# Shaping a minibinder against invasion protein IagB

The target is invasion protein IagB from Tatumella, and the sequence used here may represent a single domain of it.

Target sequence: MDRGLLCFLLLLSWPGCAADCFEQAARHYHLNADLLRAISQVESQGEAGSIGLNRDAQGRVISRDYGLMQINSTHIAALIREHRIHQATDLLRDPCLNIDTGAGILARHLSYCGNNWACLATYNTGFLQGRDQARRRYIHKVYLAYMMYSQRKAG

The site is mostly helical. A stretch from target Q133 to A154 presents charged, aromatic and aliphatic side chains, and a neighbouring patch includes target L35, L110, W117 and L120, together with loop asparagines. The binder has 63 residues, with two helices joined by a loop.

Starting binder sequence: VDYSKMNRAELEKADAELEAKVQKLINLHGWGKKGEKPTPAEMKEAREIAAKINEIVDLLDAM

The predicted pose of the binder on its target:
Amino acid sequence: MDRGLLCFLLLLSWPGCAADCFEQAARHYHLNADLLRAISQVESQGEAGSIGLNRDAQGRVISRDYGLMQINSTHIAALIREHRIHQATDLLRDPCLNIDTGAGILARHLSYCGNNWACLATYNTGFLQGRDQARRRYIHKVYLAYMMYSQRKAG
Amino acid sequence: VDYSKMNRAELEKADAELEAKVQKLINLHGWGKKGEKPTPAEMKEAREIAAKINEIVDLLDAM
């Protein structure tokens, strides 16, 4: 049995032979794949099972962030309505789904406020005013990670 | 430079200086700068800055 032929016969059912999840999402949304890798590294340190908790001033949990791209729980109802997920924990079990979801959110932010680093920072902070320092730190973290991923390809 | 010998104020100052260097690199190349790519030297500088910031953050978190 030839090694290359088997891979071609399985292309219909296994995306791993075509490209990785970041490359697939980047093509889907016309984004840079290393930018998505950088965001995932900053958001979750590459941990697909990561759950972030967002709290109010009284310490009450008001939302959650799920998985590699830290998808905020405010997106869950729309994702269910669009038949993208059945439940929030699908975003922890399916890395490609998580990454594609995050790329779509980023693409919507960039379409709203421009294709630039300041707009990218709204992925983390939302559009709230008074977040300039948090946005600048987020931009710096993502930029540094992006530079590291981009260098790998130069080799 | 040995960050492990610095107090909190010194570490925070060192971090601020490194963050300023990152902002300079972003201003030169950022993803929105048309037609320019970082040079290999600038990419090496970014890696070194990232490692130093990570070390400082680890020390601050341990305090």
């Amino acid at each position: 049995m030839d090694r290359g032929l088997l891979c071609f016969l399985l292309l219909l059912s296994w995306p791993g032979c075509a490209a990785d999840c970041f490359e697939q999402a980047a093509r889907h949304y016309h984004l840079n794949a290393d930018l998505l890798r950088a965001i995932s590294q900053v958001e979750s340190q590459g941990e697909a099972g990561s759950i972030g908790l967002n709290r109010d001033a009284q310490g009450r949990v008001i939302s959650r962030d799920y998985g590699l791209m830290q998808i905020n729980s405010t997106h869950i109802a729309a994702l269910i309505r669009e038949h993208r997920i059945h439940q929030a924990t699908d975003l922890l079990r399916d890395p490609c789904l998580n990454i594609d979801t995050g790329a779509g959110i980023l693409a919507r932010h960039l379409s709203y406020c421009g294709n630039n680093w300041a707009c990218l920072a709204t992925y983390n902070t939302g559009f709230l005013q008074g977040r300039d320092q948090a946005r600048r730190r987020y931009i710096h973290k993502v930029y540094l990670a992006y530079m590291m991923y981009s260098q790998r390809k130069a080799g | 430079v040995d960050y492990s010998k610095m107090n909190r104020a010194e570490l925070e100052k060192a971090d601020a200086e490194l963050e300023a260097k990152v902002q300079k690199l972003i201003n030169l190349h950022g993803w929105g700068k048309k037609g320019e790519k970082p040079t290999p030297a600038e990419m090496k500088e970014a890696r070194e800055i990232a490692a130093k910031i990570n070390e400082i953050v680890d020390l601050l978190d341990a305090m």

All structures and binding outcomes here are computed predictions, untested by experiment. Each variant is built from and compared with the working design, meaning the best one so far. The starting binder has no reliably modelled position on the target.

## The helix faces and the connecting loop

Variant 1, A46L with R47M, is predicted to be affinity-reducing. Both replacements make the binder's second helix more hydrophobic, and one removes a positive charge. The placement stays uncertain, so contacts cannot explain the loss.

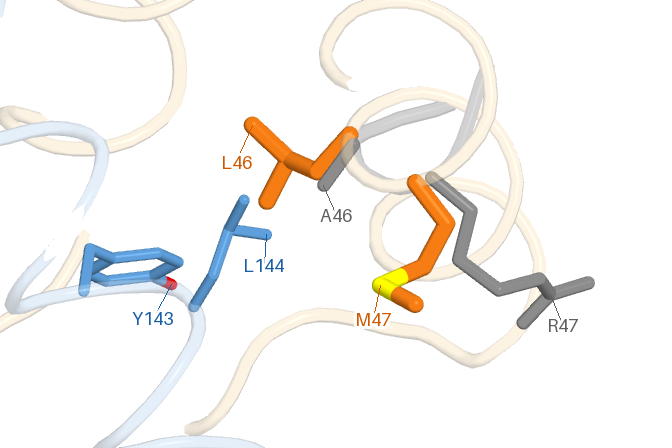
A46L and R47M near target Y143 and L144, with the old binder overlaid on the new pose, old side chains in gray, new ones in orange and target residues in blue. In every panel, a dashed line is a polar contact in that particular model; the description keeps to bonds found in a majority of the models.

For variant 2, D15Q with A46W, modelling suggests poorer binding. The first helix loses an acid and the second gains a bulky ring, again without a dependable pose. Both variants that enlarge binder A46 fare worse, but each carries another replacement.

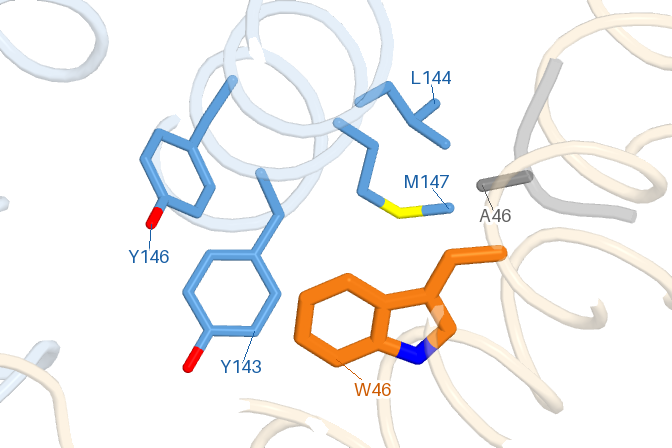
A46W beside target Y143, L144, Y146 and M147.

In variant 3, Q23Y and W31I are expected to render the binder less potent. An aromatic ring is added to the first helix and another is taken from the loop. The complex remains too uncertain to offer a reason.

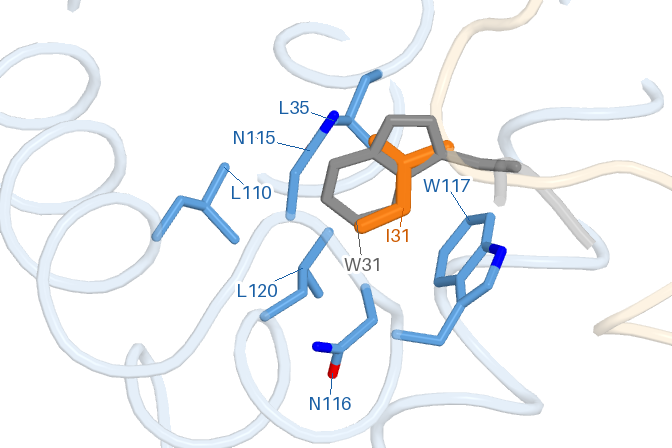
W31I among target L35, L110, W117 and L120.

When introduced in variant 4, I26N and R47K impair predicted binding. The first makes a hydrophobic position polar, while the second preserves a positive charge. No trustworthy contacts are available to separate their effects.

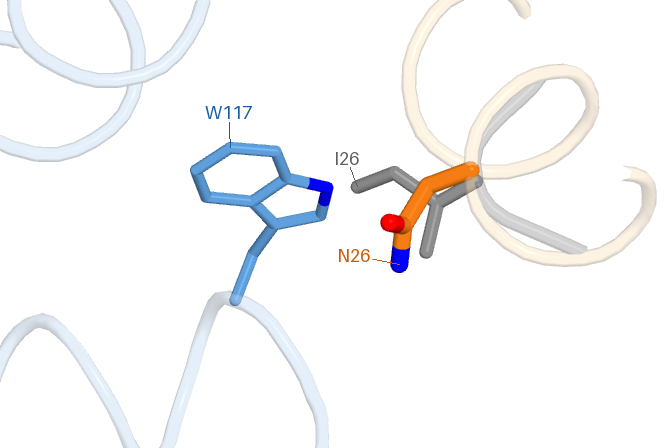
I26N near target W117, with the old binder overlaid on the new pose.

Variant 5 pairs V22S with M43S and is computed to lower affinity. Each helix trades a nonpolar side chain for a small hydroxyl-bearing one. This may leave less surface to bury, though the pose is still unresolved.

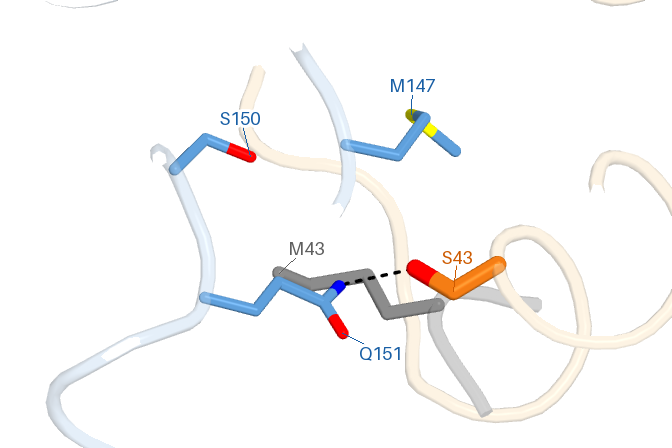
M43S near target M147, S150 and Q151.

## The two ends of the interface

For variant 6, K37L with V57F, the calculation suggests far better binding. The binder now has a defined position, with its loop residue L37 against target S150 and its second-helix residue F57 against target Q133, R136 and R137. Arginine offers a flat guanidinium group and a nonpolar stem, both plausible partners for a phenyl ring. The gain belongs to the pair, and both replacements enter the working design.

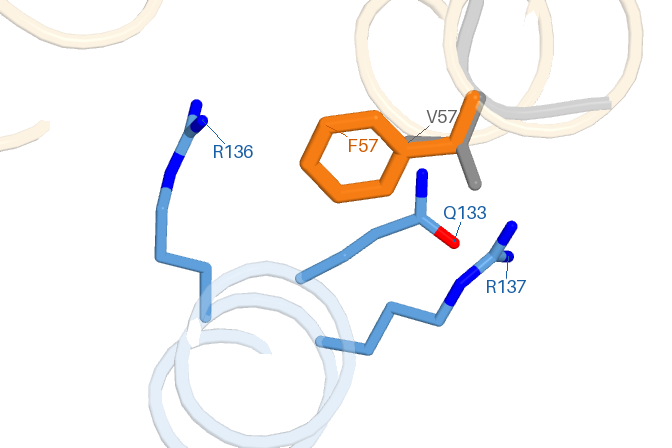
V57F beside target Q133, R136 and R137, with the old binder overlaid on the new pose.

In variant 7, G30A and D58A are predicted to render the binder far less potent. Beforehand, binder G30 grazes target W117 and Y146, and binder D58 forms a salt bridge with target R137. Afterwards, the binder can no longer be placed reliably. The lost charge pair could be responsible, as could the loss of glycine's backbone freedom in the loop.

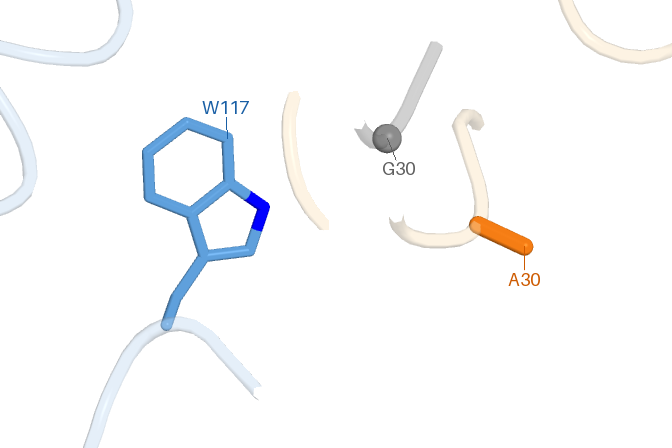
G30A next to target W117.

When introduced in variant 8, I26Y and G30V impair modelled binding. On the first helix, binder I26 rests against target W117 and Y143. Tyrosine keeps these partners, reaches target I139 and H140, hydrogen bonds to that histidine and adds a backbone hydrogen bond to W117. Binder V30 only brushes target N115 and W117. Meanwhile, binder E19 and V22 lose their contacts with target H140, so the large ring may be displacing useful neighbours.

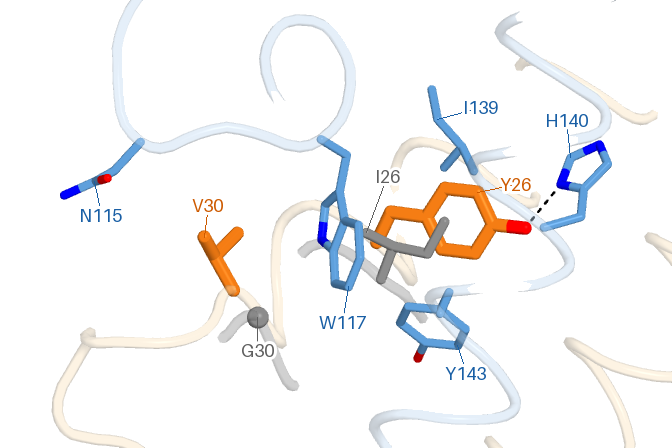
I26Y and G30V with target N115, W117, I139, H140 and Y143.

Variant 9, W31L with F57S, is predicted to be strongly affinity-reducing. Binder W31 nestles among target L35, L110, N115, N116, W117, L120 and Y146, and hydrogen bonds to N115. Leucine keeps most of this but loses Y146 and the hydrogen bond. At the other end, binder S57 finds no lasting partner, the pose shifts, and binder D15 and E19 lose their salt bridges to target R136, with E19 turning to R137. Shrinking both aromatic side chains probably loosens both ends at once.

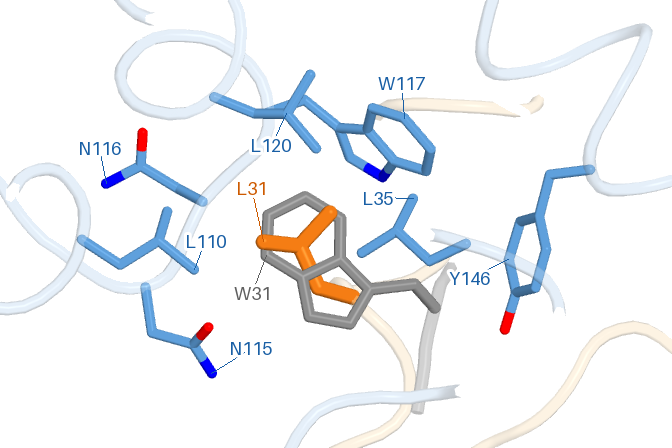
W31L among target L35, L110, N115, W117, L120 and Y146.

For variant 10, V22F with D58L, modelling suggests poorer binding. Binder V22 touches target H140, and phenylalanine extends this to Y143. Binder L58, however, gives up the salt bridge to target R137 and makes no stable contact in its place. The missing charge is a plausible cause, although contacts also rearrange elsewhere.

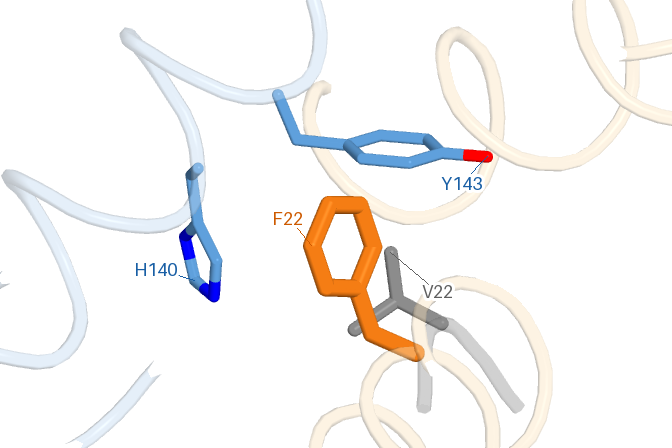
V22F beside target H140 and Y143.

In variant 11, W31P is expected to render the binder less potent. Proline still meets target L35, N116, W117 and L120, but loses L110, N115 and Y146. It fills less space, cannot donate the hydrogen bond to N115 and constrains the loop, any of which may contribute.

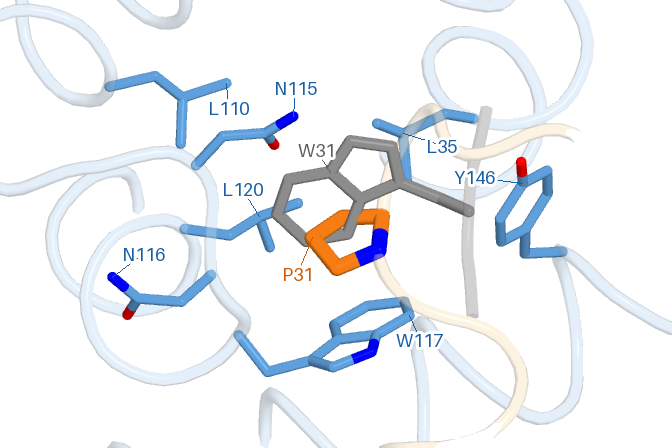
W31P among target L35, L110, N115, W117, L120 and Y146.

## The centre of the site

When introduced in variant 12, H29F impairs predicted binding. Both side chains, at the end of the binder's first helix, lie against target M147. The contacts do not explain the difference.

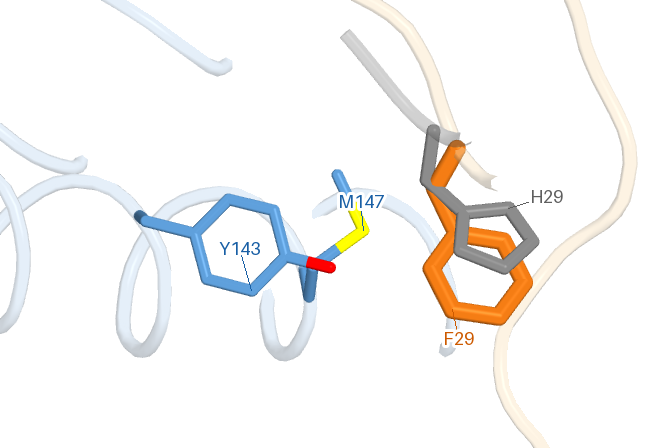
H29F near target Y143 and M147.

Variant 13, I26M, is computed to be affinity-enhancing. Methionine retains target W117 and Y143, reaches I139 and gains a backbone hydrogen bond to W117. Elsewhere, binder M43 picks up target Q151, while binder H29 leaves target M147. Tyrosine also makes the new contacts at position 26, so methionine's advantage may be a flexible, unbranched chain that fits without disturbing the partners of target H140. I26M joins the working design.

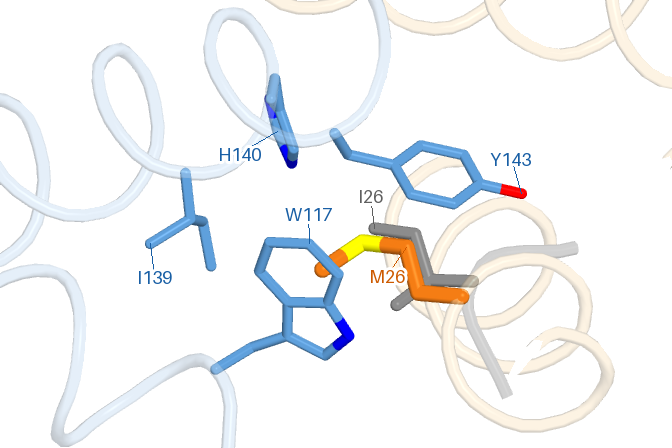
I26M with target W117, I139, H140 and Y143.

For variant 14, M43F, the calculation suggests essentially unchanged binding. Methionine on the second helix contacts target M147 and Q151, whereas phenylalanine contacts L144, M147 and M148. One hydrophobic arrangement seems about as good as the other, and the working design keeps M43.

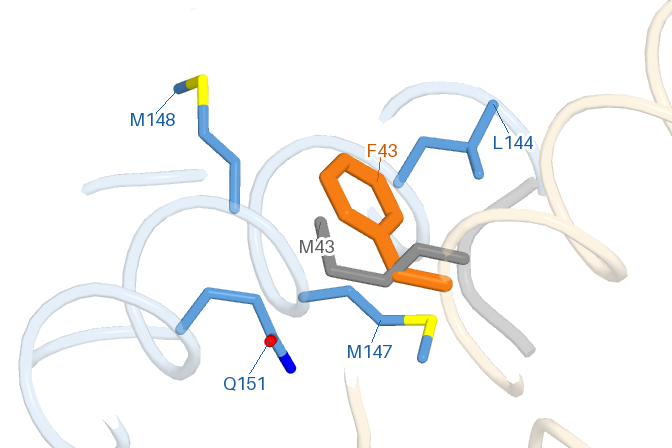
M43F beside target L144, M147, M148 and Q151.

In variant 15, E42H and A50V are predicted to render the binder more potent. Binder A50 scarcely reaches target H140 and L144, while valine sits against both. Binder E42 has no persistent partner, and histidine just skims target M147. Nearby contacts adjust, with binder V22 moving from target H140 to Y143 and binder P38 taking over target S150 from L37. Filling a small gap at position 50 is a reasonable explanation, but neither replacement is tested alone. Both are carried forward.

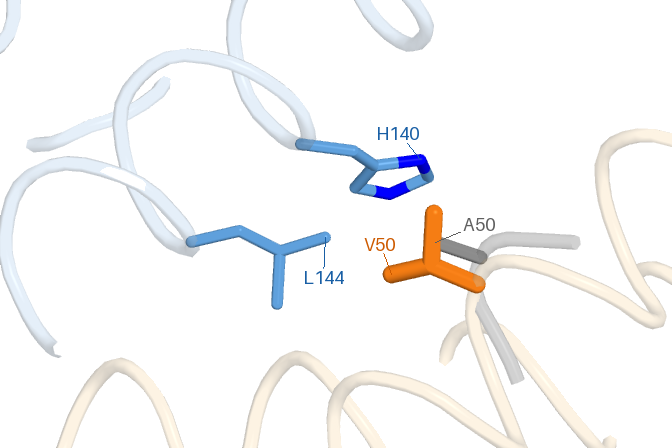
A50V beside target H140 and L144.

## The arginine patch and the flanking contacts

When introduced in variant 16, F57Y impairs modelled binding. The ring still meets target Q133 and R137 but loses R136, which also loses its salt bridge with binder E19. Tyrosine differs only by a hydroxyl, which may force a less suitable seating among the arginines.

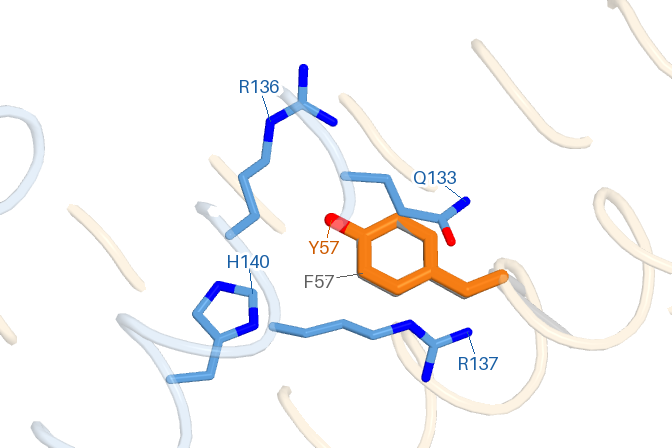
F57Y with target Q133, R136, R137 and H140.

Variant 17, P40N with D61Q, is predicted to lower affinity. Binder N40 turns a glancing contact with target Q151 into a hydrogen bond. Binder Q61, though, loses the aspartate's hydrogen bond to target Q133 and salt bridge to R137. Binder D58 also parts from target R137, and binder F57 from target R136, suggesting that the acid helps organise this whole cluster.

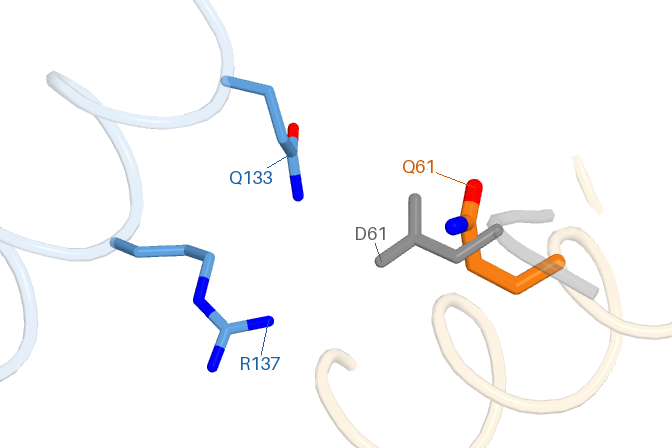
D61Q near target Q133 and R137.

For variant 18, W31I with D61E, modelling suggests roughly unchanged binding. Binder E61 loses target Q133 but preserves the salt bridge to R137. Binder I31 keeps target L110, N115, N116 and W117, while giving up N32, L35, L120 and the hydrogen bond to N115. New backbone-mediated hydrogen bonds may compensate, linking binder G30, G32 and K33 to target W117, N32 and H30, respectively. Neither replacement is kept.

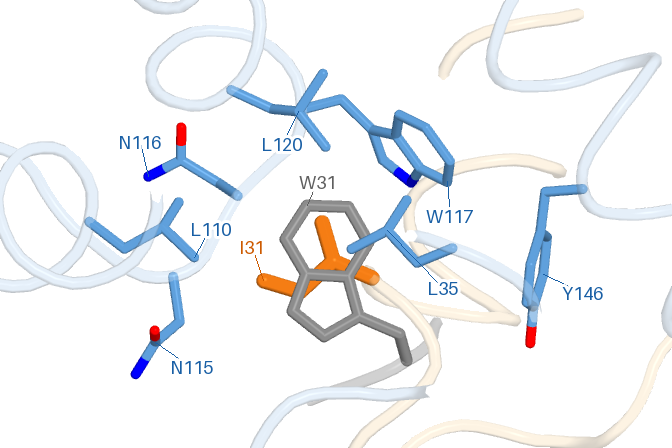
W31I among target L35, L110, N115, N116, W117 and L120.

In variant 19, P40T and V50Y are expected to render the binder far less potent. Binder T40 hydrogen bonds to target Q151, which proline only grazes, and binder Y50 adds target Y143 to valine's partners, H140 and L144. Binder A46 loses target M147, and binder W31 loses target N32. Tyrosine may be too large for this central position, though the contacts alone do not account for so large a drop.

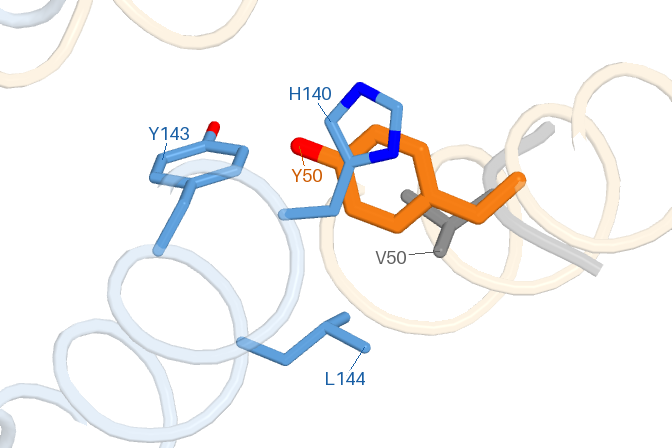
V50Y beside target H140, Y143 and L144.

## The whole interface

The best design overall is variant 15, which carries I26M, K37L, E42H, A50V and V57F. It is predicted to bind far better than the starting binder, and its interface is modelled with confidence.

Final binder sequence: VDYSKMNRAELEKADAELEAKVQKLMNLHGWGKKGELPTPAHMKEAREIVAKINEIFDLLDAM

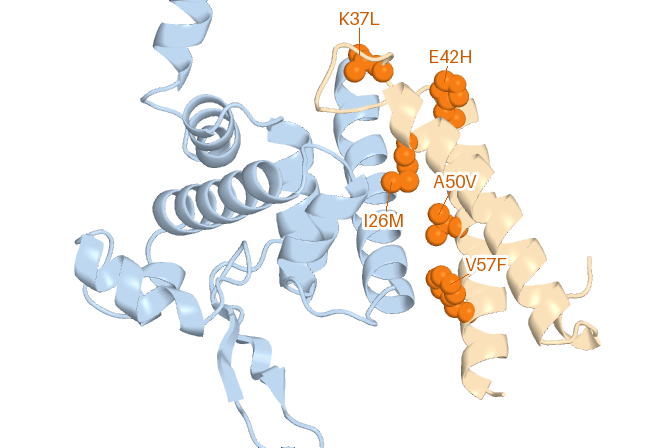
The final complex, with the target in pale blue, the binder in pale orange and side chains that differ from the start as orange spheres.

At the target's arginines, the predictions favor a phenyl ring surrounded by acids. Binder F57 lies against target Q133, R136 and R137, binder D15 and E19 pair with R136, and binder D58 and D61 pair with R137. Tyrosine is a poorer choice at position 57, and every variant that removes the ring there or the charge at 58 or 61 fares worse, although always alongside a second replacement.

In the centre, they favor hydrophobic side chains of measured size: methionine at binder position 26 for target W117, I139 and Y143, and valine at 50, tested together with H42, for target H140 and L144. Binder position 43 accepts methionine or phenylalanine, while 29 prefers histidine to phenylalanine. In the loop, the favored binder keeps G30 and L37 and sets W31 into the patch around target W117. Isoleucine can stand in at 31 when paired with D61E, but proline is best avoided. So are large rings at binder positions 22, 26 and 50, at least in the combinations tried, where they touch more of the target yet predicted binding falls.